# Side-chain swaps in a nanobody against a PIN domain-containing protein

A glycine, flanked by a pair of phenylalanines on one side and a lysine on the other, marks a loop of the target, a PIN domain-containing protein. This loop and nearby helices form the site for the binder, a 112-residue nanobody.

Target: MDNRVFLDTNYFIDAIHRKPEKNILEALIGYAAYVSPISVPIYCYLFKIEVPNDNLSIQIEKFRFVDLTREILEKAVSGPTKDLEDNIQLHSAAEAECDYFLTNDEELLKMKFFGKTKIASKLSDNYS

Starting binder: EVQLVESGGGLVQAGGSLRLSCVASGIFSSDNQVAWYRQPPGNERDWVATIFGDETAIADSVKGRFTVSRDNAKNTLYLQMNSLEPEDTATYYCWDSKNGIWGQGTLVTVSS

Structure prediction before any mutation:
């Protein structure tokens, strides 16, 4: 049974660009990996990635994207954190019914859950 | 229109107990993803507990002292707080992630 995993922007960037040696994509084998569409322009802005770009197109194909709807934005403006980008991503993960939300953000990790989505820094079967 | 109303806060001595309630008004799904947050004076809101279906999660800082439960017939979420400490002093909020709404908060003051 496929588990659904949402990657925050930094985790997405680490997977496709910044830290390929961490084998993030390998750890996602067997999962359906989700991202927000906002992660792509943020990546391109931060790393000055110009389009058209064949490598970016290839990397995007590895992920499923959660449409950024007005409903998600309206919920994100209400909370639960003070960071709108984090809220967009949390609500996107919930909308896609993700089992996990991957992040290295310590404040998000302290929440442990958003709805039924578990907030974690890595995929692990060590919870037992 | 869905609204969340917290109640049960007040002044209590250290070591005491309180039970907070969060009542939903209007049409409210029994599968709503509802959580308790708290905001200590002068600080940010911190997550306390979540309930979804039969699953619960409790923040490490209150594990073993607080429990969360739900009465679906009354559209009510409960937070049972035992062995209260002065550090538990905060305004406690109910949050519904499905609808993106907060309750008004209920103040808990724990005196030493």
């Amino acid at each position: 049974m496929d588990n659904r995993v949402f990657l925050d922007t930094n985790y997405f960037i680490d997977a496709i660009h910044r830290k390929p040696e961490k084998n993030i994509l390998e750890a996602l084998i067997g999962y359906a990996a989700y991202v927000s569409p906002i992660s792509v322009p943020i990546y391109c802005y931060l790393f000055k990635i110009e389009v058209p770009n064949d490598n970016l197109s290839i990397q995007i194909e590895k992920f499923r994207f959660v449409d950024l709807t007005r409903e998600i934005l309206e919920k994100a403006v209400s909370g639960p954190t003070k960071d709108l980008e984090d809220n967009i991503q949390l609500h996107s993960a919930a909308e896609a019914e993700c089992d996990y939300f991957l992040t290295n953000d310590e404040e998000l990790l302290k929440m442990k859950f958003f709805g039924k989505t578990k907030i974690a820094s890595k995929l692990s079967d060590n919870y037992s | 229109e869905v609204q969340l109303v917290e109640s049960g806060g007040g002044l209590v001595q250290a070591g005491g107990s309180l039970r907070l309630s969060c009542v939903a008004s209007g049409i409210f799904s029994s599968d709503n993803q509802v959580a308790w947050y708290r905001q200590p004076p002068g600080n940010e809101r911190d997550w306390v507990a979540t309930i979804f279906g039969d699953e619960t999660a409790i923040a490490d800082s209150v594990k073993g002292r607080f429990t969360v439960s739900r009465d679906n017939a009354k559209n009510t979420l409960y937070l049972q707080m035992n062995s209260l400490e002065p550090e538990d002093t905060a305004t406690y909020y109910c949050w519904d992630s499905k609808n993106g709404i907060w309750g008004q908060g209920t103040l808990v003051t724990v005196s030493s």

All structures and binding changes here are computed rather than measured, and reflect a prediction of each variant's interface. Numbering is sequential along each chain. Swapped residues belong to the binder, and the partners they touch belong to the target. Each variant is built on the running best, initially the starting binder.

## Arginine in place of Phe52

Phe52, in CDR2, rests against the target's Lys116. With arginine here, the binder is predicted to bind less avidly, and the swap is dropped. No reliable pose emerges, though a positive charge beside lysine is a plausible liability.

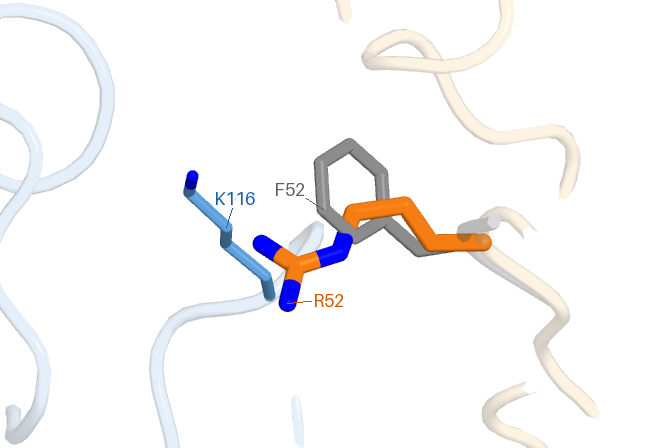
Arginine in place of Phe52, overlaid on the earlier pose near Lys116, with the old side chain gray, the new one orange and target residues blue. Here and below, any dashes link polar atoms that lie close in one sampled model; a bond that most other predictions lack is treated as absent in the text.

## Alanine in place of Gly100

The backbone of Gly100, in CDR3, hydrogen-bonds to the target's Ser78. Alanine, compared with the running best, is predicted to enhance affinity greatly, and this variant becomes the running best.

Ala100 lies against the target's Lys75 in place of that bond. The binder's Trp95 also reaches His91, and its Ile58 backbone bonds to Lys112. The methyl group probably adds packing while restraining a flexible loop.

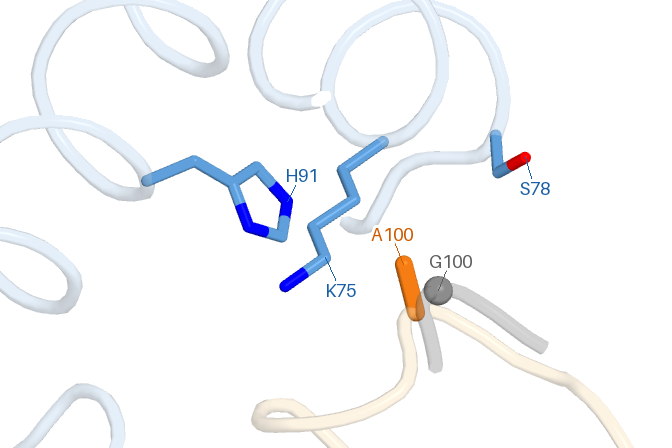
Alanine in place of Gly100, with the target's Lys75, Ser78 and His91.

## Valine in place of Gln33, isoleucine in place of Thr50, alanine in place of Ser97

Gln33 in CDR1 contacts the target's Gly115, Thr50 in CDR2 grazes Phe113, and Ser97 in CDR3 meets Phe114. Once these swaps are made, the modelled interaction is severely undermined, so none is kept. The binder has no dependable placement, and the loss cannot be traced to one swap.

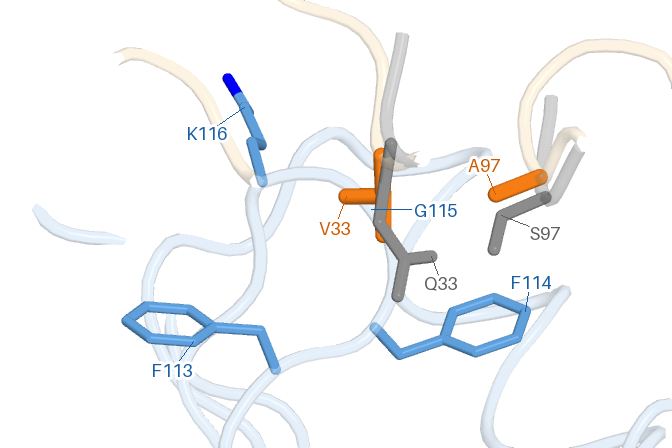
Valine in place of Gln33 and alanine in place of Ser97, overlaid on the earlier pose beside target residues Phe113 to Lys116.

## Tryptophan in place of Phe52, aspartate in place of Ser97, leucine in place of Ala100

The old residues touch the target's Lys116, Phe114 and Lys75, respectively. When these swaps enter the running best, predicted binding is greatly weakened, and they are discarded. The pose is uncertain. The larger side chains may crowd the interface, but their effects are not separated.

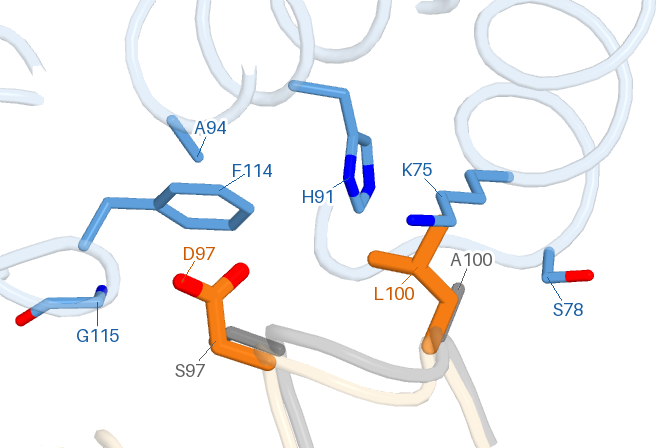
Leucine in place of Ala100 and aspartate in place of Ser97, overlaid on the earlier pose near the target's Lys75, Ser78, Phe114 and Gly115.

## Arginine in place of Phe52, alongside Ala100

Phe52 still leans on the target's Lys116. If arginine is introduced in this background, binding is expected to be poorer, so phenylalanine stays.

Arg52 contacts Phe113 and Lys116 and bonds to the latter's backbone, while the binder's Ile58 loses its bond to Lys112. The new hydrogen bond apparently cannot offset exchanging an aromatic ring for a positive charge near lysine.

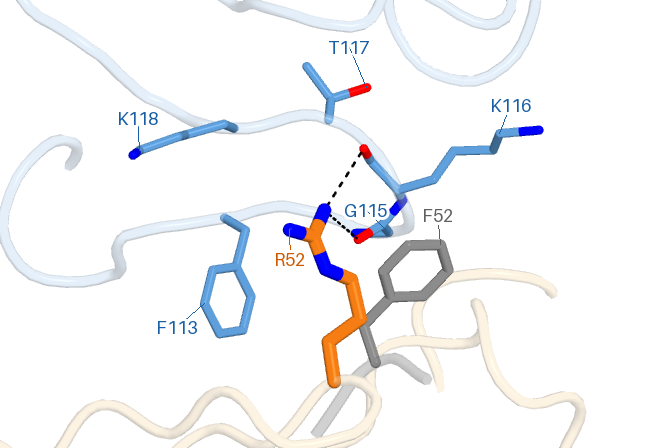
Arginine in place of Phe52, with the target's Phe113, Lys116 and Lys118.

## Aspartate in place of Ser97

Ser97 sits against the target's Phe114. With aspartate alone, the binder is expected to bind less avidly, and the running best stands.

Asp97 keeps that contact and bonds to the Gly115 backbone, and the binder's Gln33 reaches Phe113. However, the Ile58 bond to Lys112 and the Trp95 contact with His91 disappear. In this background, the local gain seems to cost contacts elsewhere.

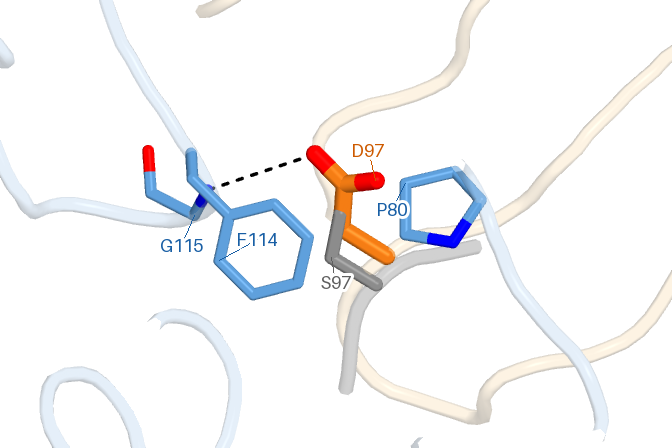
Aspartate in place of Ser97, with the target's Pro80, Phe114 and Gly115.

## Leucine in place of Glu55

Glu55, in CDR2, only brushes the target's Phe113. Leucine, compared with the running best, is predicted to reduce affinity sharply and is not retained. No convincing pose results, and so light a contact does not explain the loss. An acidic residue may suit this lysine-rich region.

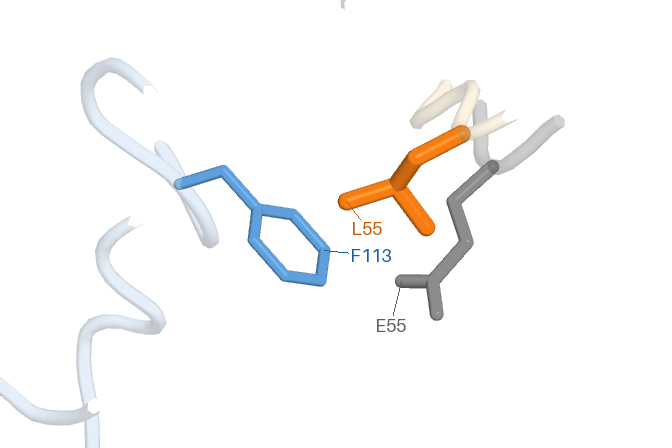
Leucine in place of Glu55, with the target's Phe113.

## Isoleucine in place of Thr50, aspartate in place of Glu55, arginine in place of Ile58

Thr50 and Glu55 skim the target's Phe113, while the Ile58 backbone bonds to Lys112. Once these CDR2 swaps are made, the computed interaction is badly undermined, and all are set aside. Without a trustworthy pose, the cause remains open.

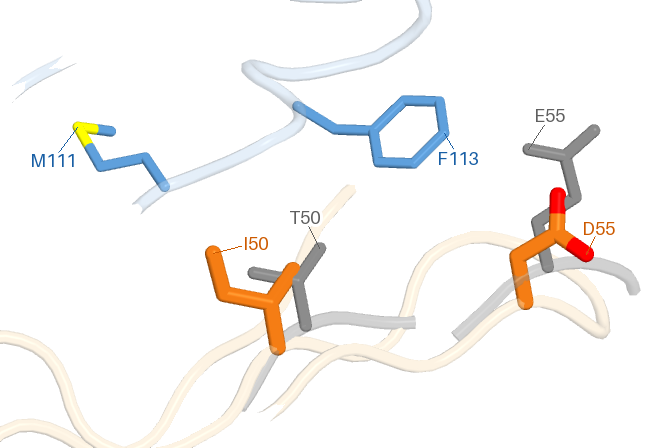
Isoleucine in place of Thr50 and aspartate in place of Glu55, with the target's Met111 and Phe113.

## Methionine in place of Ala57

Ala57, in CDR2, nestles against the target's Phe113. When methionine is introduced, predicted binding is much weakened, so alanine remains. The binder finds no settled pose, possibly because a long side chain does not fit so close to the target loop.

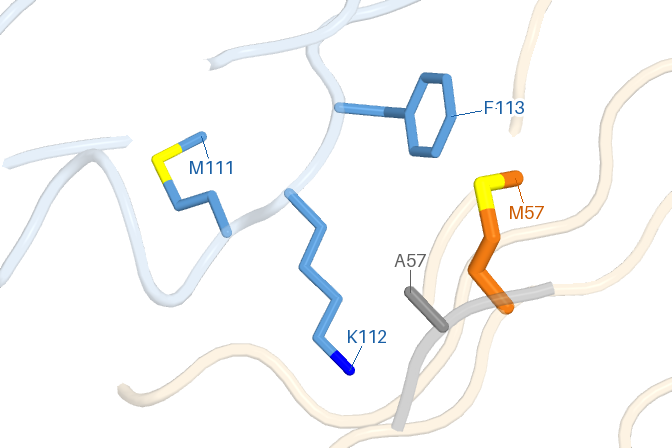
Methionine in place of Ala57, with the target's Met111, Lys112 and Phe113.

## Alanine in place of Gln33

Gln33 lies against the target's Gly115. If it becomes alanine, binding is expected to be far better, and this variant takes over as the running best.

Ala33 contacts Phe113, Phe114 and Gly115, and forms a backbone-to-backbone hydrogen bond with the glycine. The binder's Thr50 bonds to the Met111 backbone, although its Ile58 and Lys98 lose their backbone bonds and its Glu44 stops packing on Lys82. Glycine has no side chain, so a small partner plausibly lets the two main chains meet.

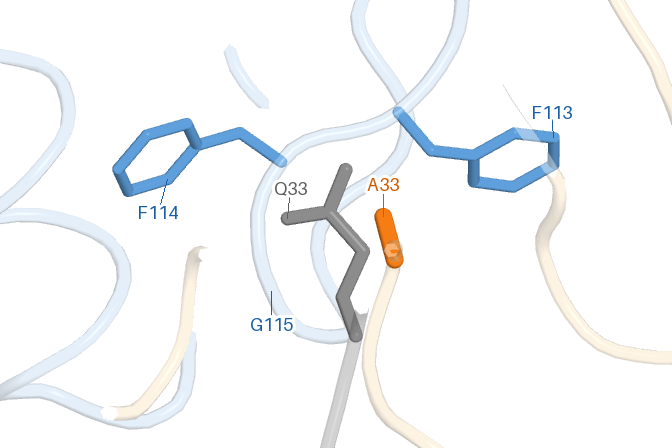
Alanine in place of Gln33, with the target's Phe113, Phe114 and Gly115.

## Tyrosine in place of Thr56, serine in place of Ala57, threonine in place of Trp95

In CDR2, Thr56 grazes the target's Lys112 and Ala57 now rests on it. Trp95, in CDR3, covers Ser78, Gly79, Pro80 and His91. With these swaps, the binder is predicted to bind far less avidly, and none is carried forward.

Tyr56 remains peripheral and Ser57 bonds to the backbones of Lys110 and Met111, but Thr95 makes no lasting contact. The binder's Trp102 also leaves Pro80. Losing the broad indole ring is a likely cause, though it is not isolated.

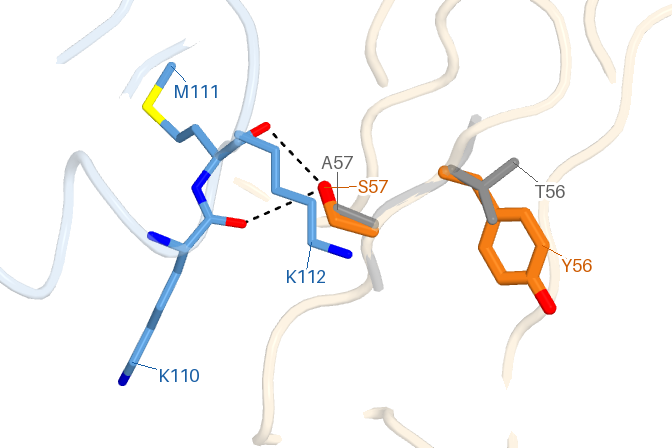
Serine in place of Ala57 and tyrosine in place of Thr56, with the target's Lys110, Met111 and Lys112.

## Isoleucine in place of Phe52

Phe52 now spans the target's Phe113 and Lys116. Isoleucine, compared with the running best, is predicted to reduce affinity greatly and is dropped.

Ile52 retains only Lys116. Despite some gains elsewhere, the binder's Ala33 loses both phenylalanines and its bond to Gly115. Hydrophobicity alone seems insufficient here, and the flat ring may help seat CDR1.

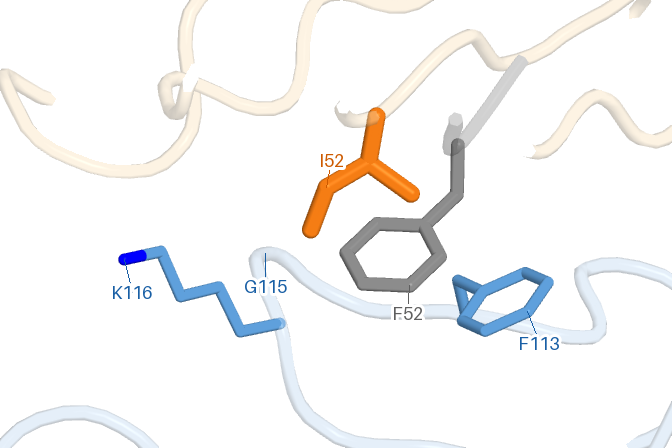
Isoleucine in place of Phe52, with the target's Phe113, Gly115 and Lys116.

## Isoleucine in place of Asn32

Asn32, in CDR1, makes glancing contact with the target's Gly115. Once isoleucine is in place, the modelled interaction is undermined, and the running best is unchanged. Ile32 meets Lys116, and the binder's Ser97 bonds to the Gly115 backbone. These added contacts do not account for the decline.

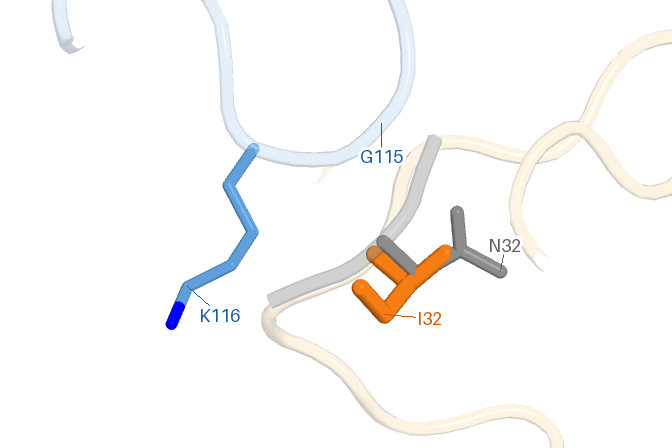
Isoleucine in place of Asn32, with the target's Gly115 and Lys116.

## Arginine in place of Phe52, glycine in place of Ala57, aspartate in place of Ser97

Phe52 touches the target's Phe113 and Lys116, Ala57 touches Lys112, and Ser97 touches Phe114. When these swaps are introduced, predicted binding is weakened, so the variant is discarded.

Arg52 and Asp97 bond to the backbones of Lys116 and Gly115, respectively, while Gly57 only skims Lys110 and Lys112. The binder's Thr50 loses its bond to Met111. The decline is consistent with the earlier arginine variants, but the other swaps may contribute.

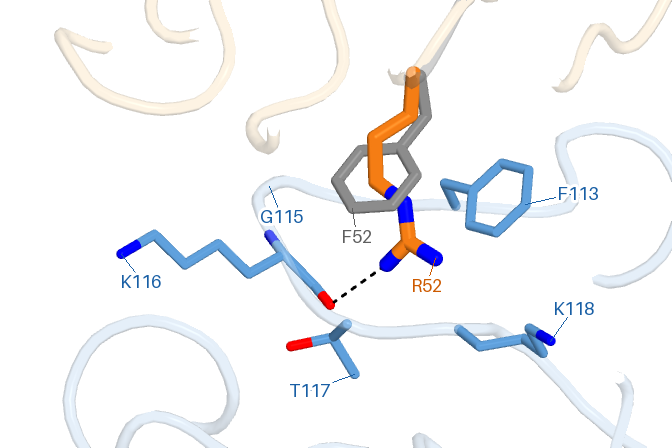
Arginine in place of Phe52, with the target's Phe113, Gly115 and Lys116.

## Valine in place of Phe52, alanine in place of Thr56, methionine in place of Trp95

Phe52 bridges the target's Phe113 and Lys116, Thr56 brushes Lys112, and Trp95 covers Ser78 to Pro80 and His91. If these swaps are made, binding is expected to be much poorer, and none is kept.

Val52 holds only Phe113, Ala56 has no stable contact, and Met95 scarcely reaches Pro80. The binder's Ala33 loses its bond to Gly115, and its Lys63 approaches the like-charged Lys112. Removing both aromatic rings probably strips away important packing.

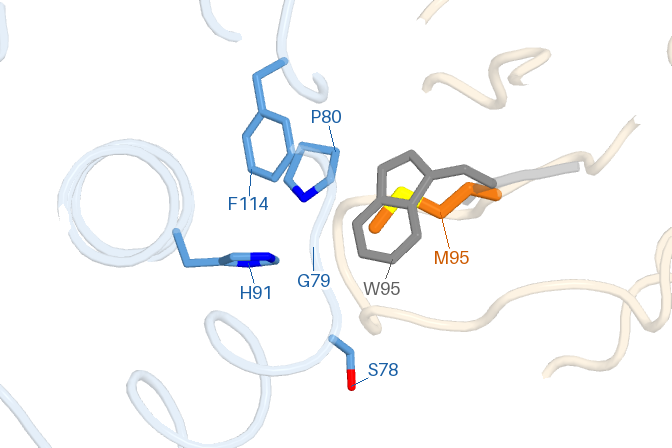
Methionine in place of Trp95, with the target's Ser78, Gly79, Pro80 and His91.

## Glutamate in place of Ala33

Ala33 fits against the target's Phe113, Phe114 and Gly115, bonding to the glycine's backbone. With glutamate, the binder is predicted to bind less avidly, so alanine stays.

Glu33 contacts Gly115 and Lys116 but gives up both phenylalanines and the backbone bond. Like glutamine, it appears too long for a close approach, even with a lysine nearby to complement its charge.

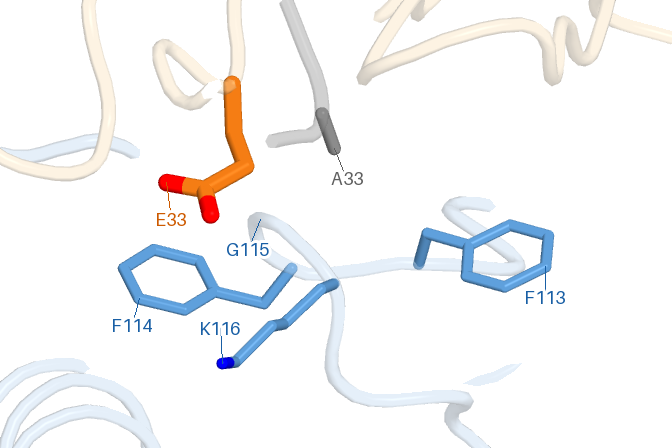
Glutamate in place of Ala33, with target residues Phe113 to Lys116.

## Aspartate in place of Ser29, serine in place of Asn32, aspartate in place of Ser97

Ser29, in CDR1, has no consistent target contact, Asn32 grazes the target's Gly115, and Ser97 meets Phe114. This combination, compared with the running best, is predicted to enhance affinity and becomes the new running best.

Asp29 stays clear of the target, Ser32 settles against Gly115, and Asp97 contacts Phe114 and Gly115, bonding to the glycine's backbone. The binder's Glu44 regains packing on Lys82, while Ala33 loses Phe114, Thr50 loses Met111 and Trp95 loses His91. Asp97 fared worse in earlier backgrounds, so it may need small neighbors in CDR1, but no single swap can be credited.

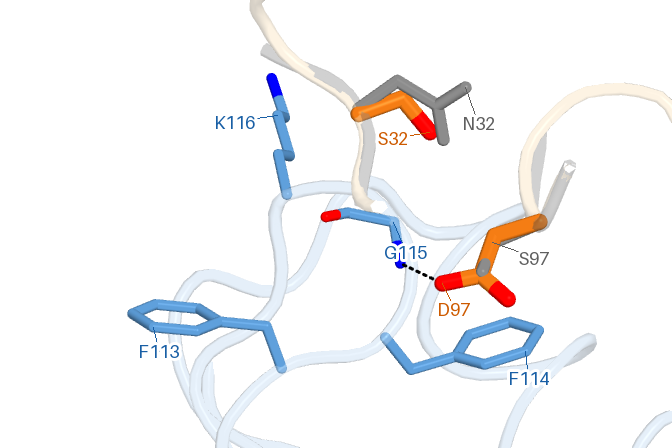
Aspartate in place of Ser97 and serine in place of Asn32, with target residues Phe113 to Lys116.

## Asparagine in place of Asp97

Asp97 lies against the target's Phe114 and Gly115 and bonds to the glycine's backbone. Once asparagine is in place, the computed interaction is undermined, and aspartate is retained.

Asn97 keeps the packing but not the hydrogen bond. Despite new contacts around Lys112, the binder's Ala33 loses its bond to Gly115 and its Asp60 loses a salt bridge to Lys110. In this background, the carboxylate seems a better partner for the backbone than an amide.

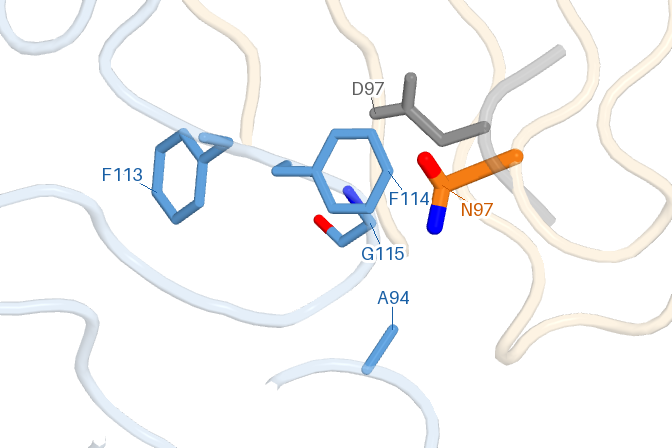
Asparagine in place of Asp97, with the target's Phe113, Phe114 and Gly115.

## The final design and what the target favors

The best design overall carries Asp29, Ser32, Ala33, Asp97 and Ala100. It is predicted to bind far better than the starting binder, with a confidently modelled interface.

Final binder: EVQLVESGGGLVQAGGSLRLSCVASGIFDSDSAVAWYRQPPGNERDWVATIFGDETAIADSVKGRFTVSRDNAKNTLYLQMNSLEPEDTATYYCWDDKNAIWGQGTLVTVSS

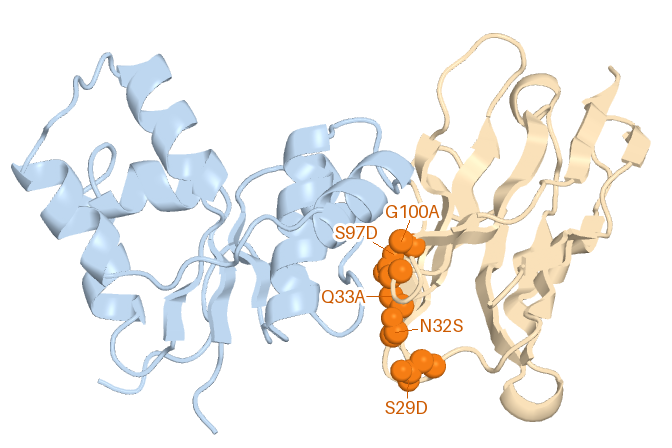
The final complex, with the target pale blue, the binder pale orange and side chains that differ from the start as orange spheres.

The predictions favor small binder residues around the target's Gly115: alanine at 33, which allows backbone pairing, and serine at 32 together with aspartate at 97. Alanine also suits position 57, beside Met111 and Lys112, and position 100, against Lys75. Aromatic rings supply the broad contacts, with Phe52 across the target's Phe113 and Lys116, and Trp95 over Ser78 to Pro80.

The binder's framework contributes too, although no variant alters it. Tyr37 and Trp102 rest on the target's Pro80, and Trp47 on Lys110 and Met111. Glu44 and Asp46 form salt bridges with Lys82, as Asp60 does with Lys110.

The predictions disfavor long side chains at binder positions 33 and 57, isoleucine at 32, leucine in place of Glu55, and arginine or branched aliphatic residues at 52. Both variants lacking Trp95 also fare much worse, though each carries other swaps. Close fit to the target's glycine loop appears to matter more than added bulk, and a new hydrogen bond seems to help only where the neighboring residues accommodate it.